Mutations in a nanobody modelled against a TetR family regulator

The target was a TetR family transcriptional regulator from Marinobacter mobilis.

Target sequence: MLIEQANQDLTARIIAEASTDNGLHQRIEEGIRAYFAWGSEMGPVAYGIYREGFDEKSPAWRYRQQTISAVITIIRQQLNVLGFRHVSCLSIETLVGWIESAGATLFRHYPVAADTVEEQRELTTQMVKVMLDVVLEKN

Starting nanobody, numbered sequentially like the target: DVQLQASGGGSVQAGGSLRLSCVASQNILDFLYMGWYRQVPGSQRERVALIYKDSANYAGSVEGRFTISRDNAKNSIYLQMNNLKPEDSAVYYCRALNEDDYWGQGTQVTVSS

Folding the sequences together gives this model.
Amino acid sequence: MLIEQANQDLTARIIAEASTDNGLHQRIEEGIRAYFAWGSEMGPVAYGIYREGFDEKSPAWRYRQQTISAVITIIRQQLNVLGFRHVSCLSIETLVGWIESAGATLFRHYPVAADTVEEQRELTTQMVKVMLDVVLEKN
Amino acid sequence: DVQLQASGGGSVQAGGSLRLSCVASQNILDFLYMGWYRQVPGSQRERVALIYKDSANYAGSVEGRFTISRDNAKNSIYLQMNNLKPEDSAVYYCRALNEDDYWGQGTQVTVSS
């Protein structure tokens, strides 16, 4: 099924970027870059996939939950290595939701200029790094 | 305790092929993903290939030449390496990740020109 393939491909790309020896902030930046690159390749369809992921009657709902679970697992493993083992799943899920919404906002307006895509990716990255620092400090 | 046993390395002339195997001591469906990494002395380990469910991801330098696959019944993943080049020479490591990060002992691949 095309939706299953698209979600598994997105998740595999995020895993590939997050599986390097880079620092936490750089890993997150590369994961966001992978998400935005995936969205650019999918074009207007990316927004449709996003919307389908909230429909419990759609297979995309289960695939979205699998992607979220995978991202949480990767982030939690990284945080455990760094000594932040008490960061809640809810906090991590909230971070992922912000990234998802930022991408979907852009995808809704496709096609857009490449400079616009890069500007929004950079803004998203900066915002998420700040949010992550708040989450890490609280825990 | 999870163990990963990598094998299949060796020496081969440029243009040749090798197939790496990695056997896990537990059901590989319990891992989020598995993959192959390689390292030359003095460098960081680099991703060669990974497999997540039915999706494979490759480093650009090996895409089209290498294929990762898995056999759930044998708790194994494989790396088929075709059209090998001298720059592919490295120690190849199997990796598996869930809440913990597991690495195999590595297997040497040497490609002579």

All structures and outcomes described here are predictions from a structural model, and none was verified by measurement.

1. Tyr33Ser with Glu99Tyr was predicted to roughly preserve affinity relative to the starting design, which remained the baseline. In CDR1, Ser33 still touched target Ile15, while in CDR3, Tyr99 rested against target Thr73 and Arg76 where glutamate had only grazed the surface. Binder Arg95 lost its hydrogen bond to the backbone of target Ser19, so gains and losses may have cancelled.

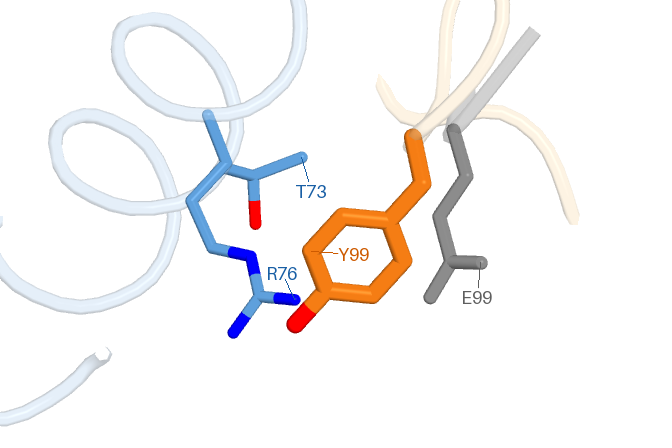
Glu99Tyr beside target Thr73 and Arg76, with the old side chain in gray, the new one in orange and target residues in blue. Here and below, any dashes link polar atoms that lie close in one sampled model; the text follows the consensus of the predictions, so the two can differ.

2. The computed binding outcome for Tyr33Phe was a gain, and this mutant became the baseline. Without its hydroxyl, the ring kept target Ile15 and also reached Ser19, suggesting that a wholly nonpolar ring suited this patch. Binder Leu32 gained contact with target Ile15 and framework Arg47 formed a salt bridge with target Glu17, although binder Tyr37 lost its hydrogen bond to target Ser19.

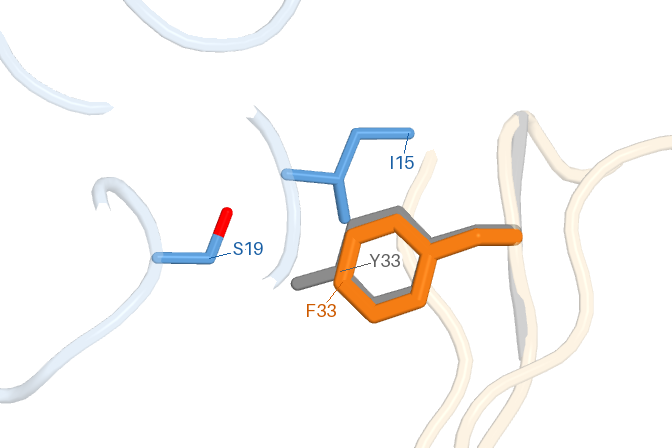
Tyr33Phe with target Ile15 and Ser19.

3. Tyr52Arg made for a much worse predicted binder than the baseline. The CDR2 tyrosine had lain against target Gln8, Thr11 and Ile15, whereas the mutant could not be placed reliably. A flexible, charged side chain was probably a poor substitute for a broad ring on this uncharged stretch of helix.

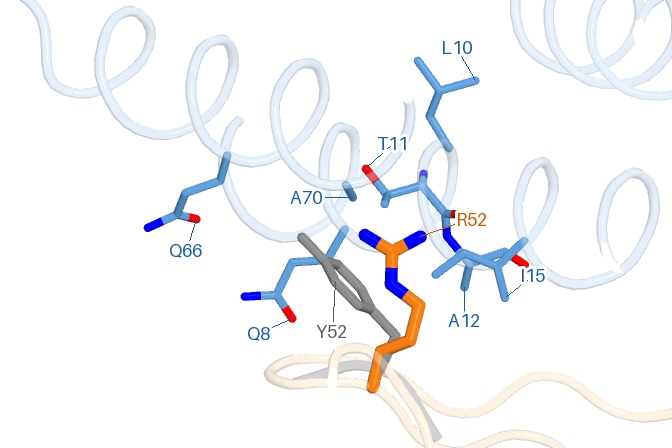
Tyr52Arg laid onto the baseline's pose, among target residues including Gln8, Thr11 and Ile15.

4. Leu32Glu was predicted to reduce affinity sharply. The CDR1 leucine had nestled among target Ile15, Ala70, Thr73 and Ile74, spanning two helices, and with glutamate the model found no convincing binding position. Burying a carboxylate on this largely nonpolar surface would likely have cost hydration without supplying an opposite charge.

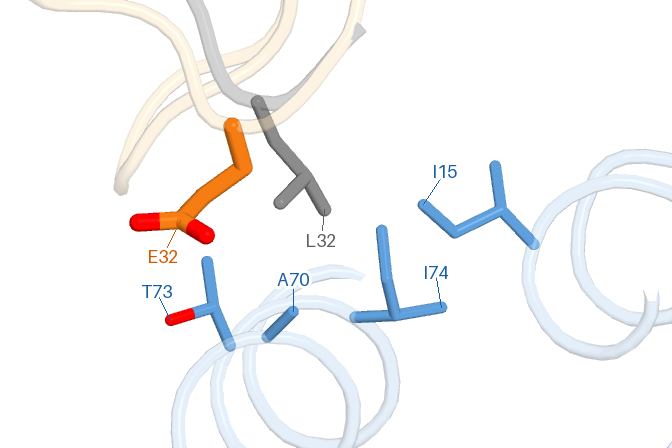
Leu32Glu with target Ile15, Ala70, Thr73 and Ile74.

5. For Leu32Val with Ser55Ala, the modelled outcome was a gain over the baseline, and both mutations were carried forward. Val32 gave up target Ile15 but kept Ala70, Thr73 and Ile74, while Ala55 in CDR2 touched target Gln8 as serine had. Binder Phe33 and Leu97 now reached target Ile74, and binder Tyr52 reached target Ala70. The Arg47 salt bridge disappeared, as did a close approach of like charges between binder Asp54 and target Glu4. This mutant alone could not apportion the credit.

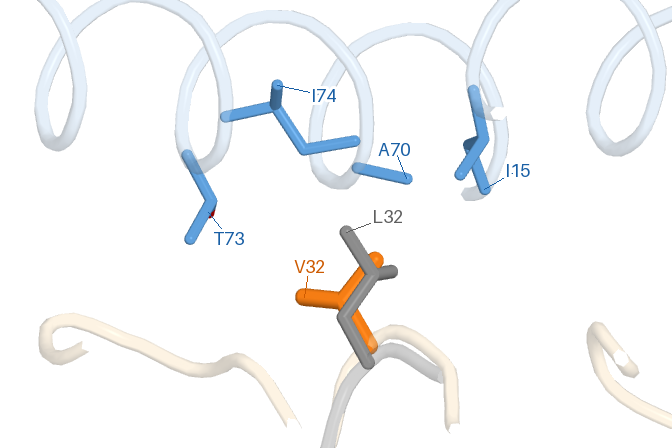
Leu32Val with target Ile15, Ala70, Thr73 and Ile74.

6. Asn98Leu made for a far poorer binder in the model. This CDR3 residue had only brushed target Thr73 and Gln77, and leucine merely grazed Thr73. Binder Asp101 gained a hydrogen bond to target Gln77, but binder Phe33 lost target Ser19 and Ile74, and binder Tyr52 lost target Ala12. The damage therefore seemed indirect, perhaps arising from a changed loop shape.

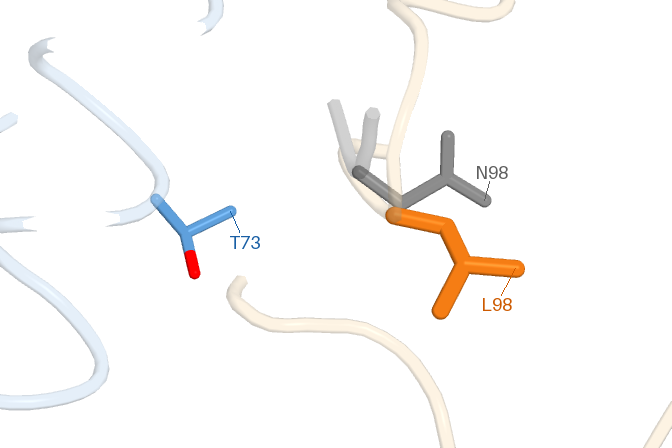
Asn98Leu beside target Thr73.

7. Leu29Asp was expected to leave affinity about level with the baseline and was not retained. Neither side chain at this CDR1 position made lasting contact with the target, which probably explained why a charge was tolerated. Binder Phe33 lost target Ile74 and binder Tyr52 lost target Ala70, without evident cost.

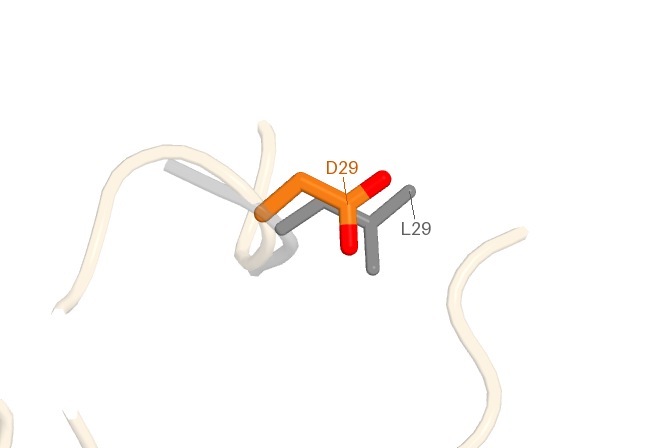
Leu29Asp, with no target residue near enough to be drawn.

8. The predicted result of Arg95Asn was a large loss of binding. The CDR3 arginine had both leaned on target Ser19 and hydrogen bonded to its backbone, and the mutant had no dependable placement. Asparagine, though also a hydrogen bond donor, was presumably too short to span that distance.

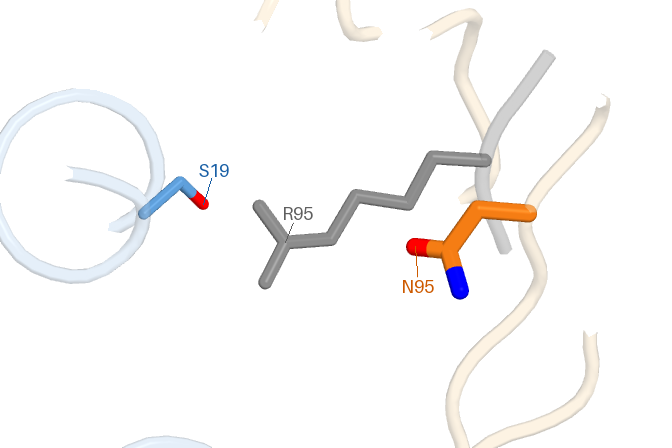
Arg95Asn with target Ser19.

9. Arg95Lys with Leu97Lys gave a much weaker modelled binder than the baseline. Lys95 kept the positive charge but scarcely reached target Ser19 and made no hydrogen bond to its backbone. Lys97, also in CDR3, exchanged leucine's packing on target Ile74 and Gln77 for a hydrogen bond to Gln77, and binder Val32 lost target Ile74. The effects could not be separated, but together with Arg95Asn they suggested that position 95 needed arginine's reach and guanidinium group.

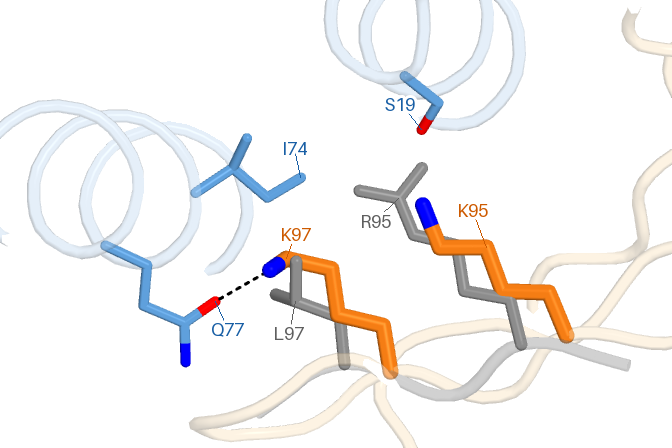
Arg95Lys and Leu97Lys with target Ser19, Ile74 and Gln77.

10. Phe33Ile with Leu50Phe was predicted to lower affinity greatly. Phe33 had covered target Ile15, Ser19 and Ile74, and Leu50 in CDR2 had covered target Ala12, Ile15 and Ala16. The mutant could not be positioned with confidence. Since both replacements were hydrophobic, shape was the likelier problem, whether from the missing ring at 33, the added bulk at 50, or both.

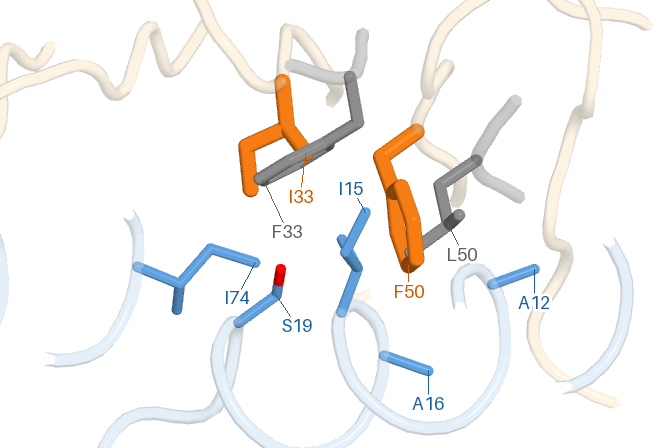
Phe33Ile and Leu50Phe with target Ala12, Ile15, Ala16, Ser19 and Ile74.

11. The computed binding outcome for Leu50Ile was essentially a wash, and the baseline stood. Isoleucine met the same target residues, Ala12, Ile15 and Ala16, while binder Asn57 gained contact with target Ala16. This flat, nonpolar helix face apparently accepted either branching pattern in a side chain of this size.

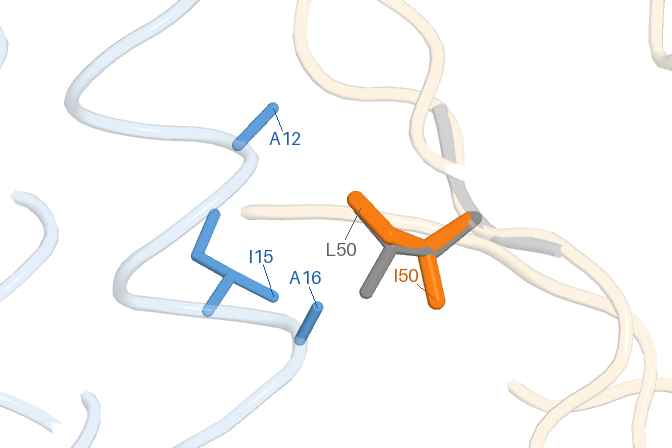
Leu50Ile with target Ala12, Ile15 and Ala16.

12. Val32Leu made for a practically unchanged predicted binder, so valine stayed. Leucine regained target Ile15, and the salt bridge between binder Arg47 and target Glu17 returned, while binder Leu97 lost target Ile74. Because this reversion kept Ala55, it suggested that the gain in mutant 5 owed more to Ser55Ala than to Leu32Val.

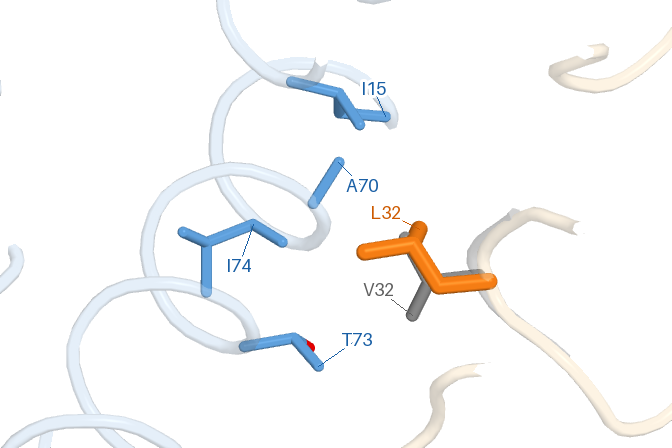
Val32Leu with target Ile15, Ala70, Thr73 and Ile74.

13. Leu50Met with Tyr52Thr was predicted to weaken binding severely relative to the baseline. Leu50 had sat on target Ala12, Ile15 and Ala16, and Tyr52 had stretched across target Gln8, Thr11, Ala12, Ile15 and Ala70. No trustworthy arrangement emerged for the mutant. Threonine could hardly cover so much surface, and loss of the ring was a plausible cause given Tyr52Arg, although methionine may have contributed.

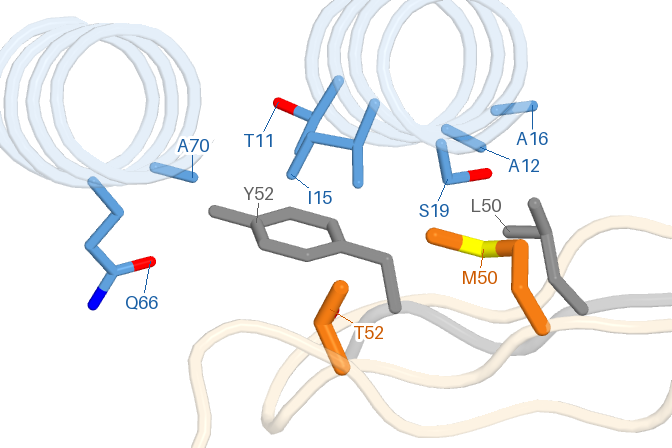
Leu50Met and Tyr52Thr among target residues including Thr11, Ala12, Ile15, Ala16 and Ala70.

14. For Ala55Thr with Asp101Pro, the modelled binding outcome was a heavy loss. Thr55 added a hydrogen bond to target Gln8, and Pro101 in CDR3 rested on target Gln77 as aspartate had. Framework Tyr37 and Arg45 gained hydrogen bonds with target Ser19 and Asp21, respectively. However, binder Val32 and Phe33 both lost target Ile74, and Phe33 also lost Ser19. The new polar contacts apparently did not offset the loosened central packing, although neither mutation could be blamed individually.

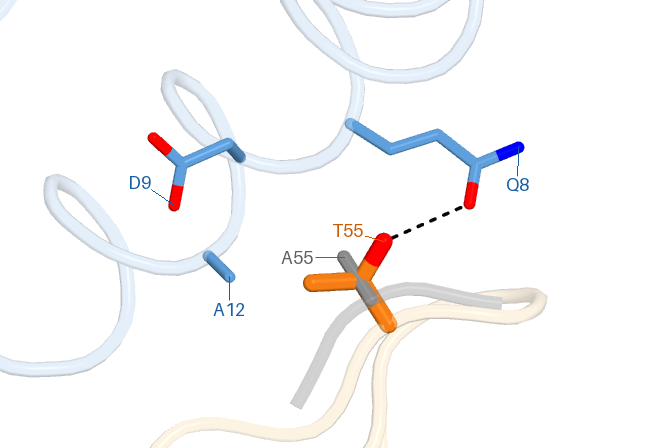
Ala55Thr with target Gln8, Asp9 and Ala12.

15. Leu97Ser made for a better predicted binder than the baseline and was retained. Leucine had pressed against target Ile74 and Gln77, which serine only skimmed. In exchange, the backbone of binder Asn98 hydrogen bonded to target Gln77, and binder Glu99 settled on target Thr73. The smaller side chain may have let CDR3 lie closer to the helix, which the long Lys97 of mutant 9 would not have favored.

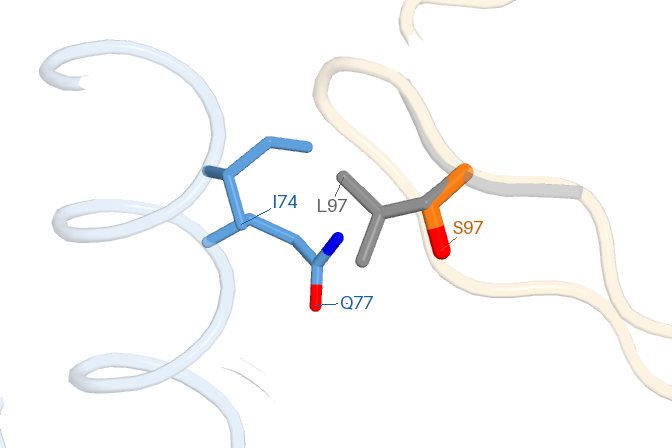
Leu97Ser with target Ile74 and Gln77.

Mutant 15 was the best design overall, carrying Leu32Val, Tyr33Phe, Ser55Ala and Leu97Ser. Its interface was modelled with confidence, and it was predicted to bind far better than the starting nanobody.

Final sequence: DVQLQASGGGSVQAGGSLRLSCVASQNILDFVFMGWYRQVPGSQRERVALIYKDAANYAGSVEGRFTISRDNAKNSIYLQMNNLKPEDSAVYYCRASNEDDYWGQGTQVTVSS

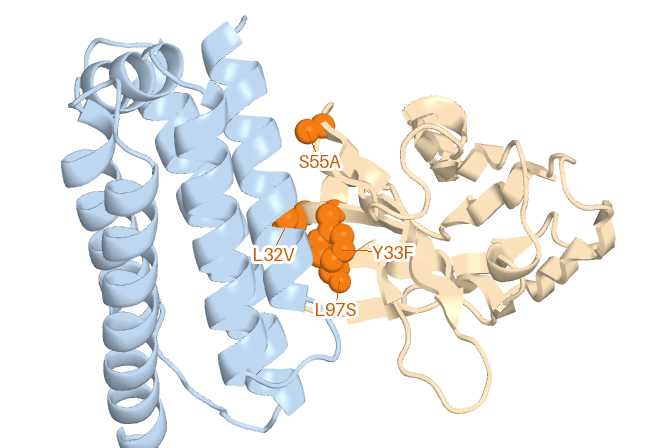
The whole final complex, with the target in pale blue, the binder in pale orange and side chains that differ from the start as orange spheres.

The predictions favored a binder that covered the nonpolar surface around target Ala12, Ile15, Ala16, Ala70 and Ile74 with well-fitting side chains. On the nanobody, this meant valine or leucine at 32, phenylalanine at 33, leucine or isoleucine at 50, and tyrosine at 52. Arginine at 95 appeared to anchor the edge through the backbone of target Ser19. Small residues were favored at 55, where alanine faced target Gln8, and at 97, where serine seemed to let neighboring CDR3 residues meet target Thr73 and Gln77. In the final model, framework Arg45 and Arg47 also formed salt bridges with target Asp21 and Glu17, respectively, although neither arginine was mutated.

The predictions argued against charge at binder positions 32 and 52, shorter replacements for Arg95, and leucine at 98. The paired changes at 33 and 50, 50 and 52, and 55 and 101 were also disfavored, with individual responsibility unresolved. Added hydrogen bonds did not rescue mutants in which Phe33 slipped away from both target Ser19 and Ile74.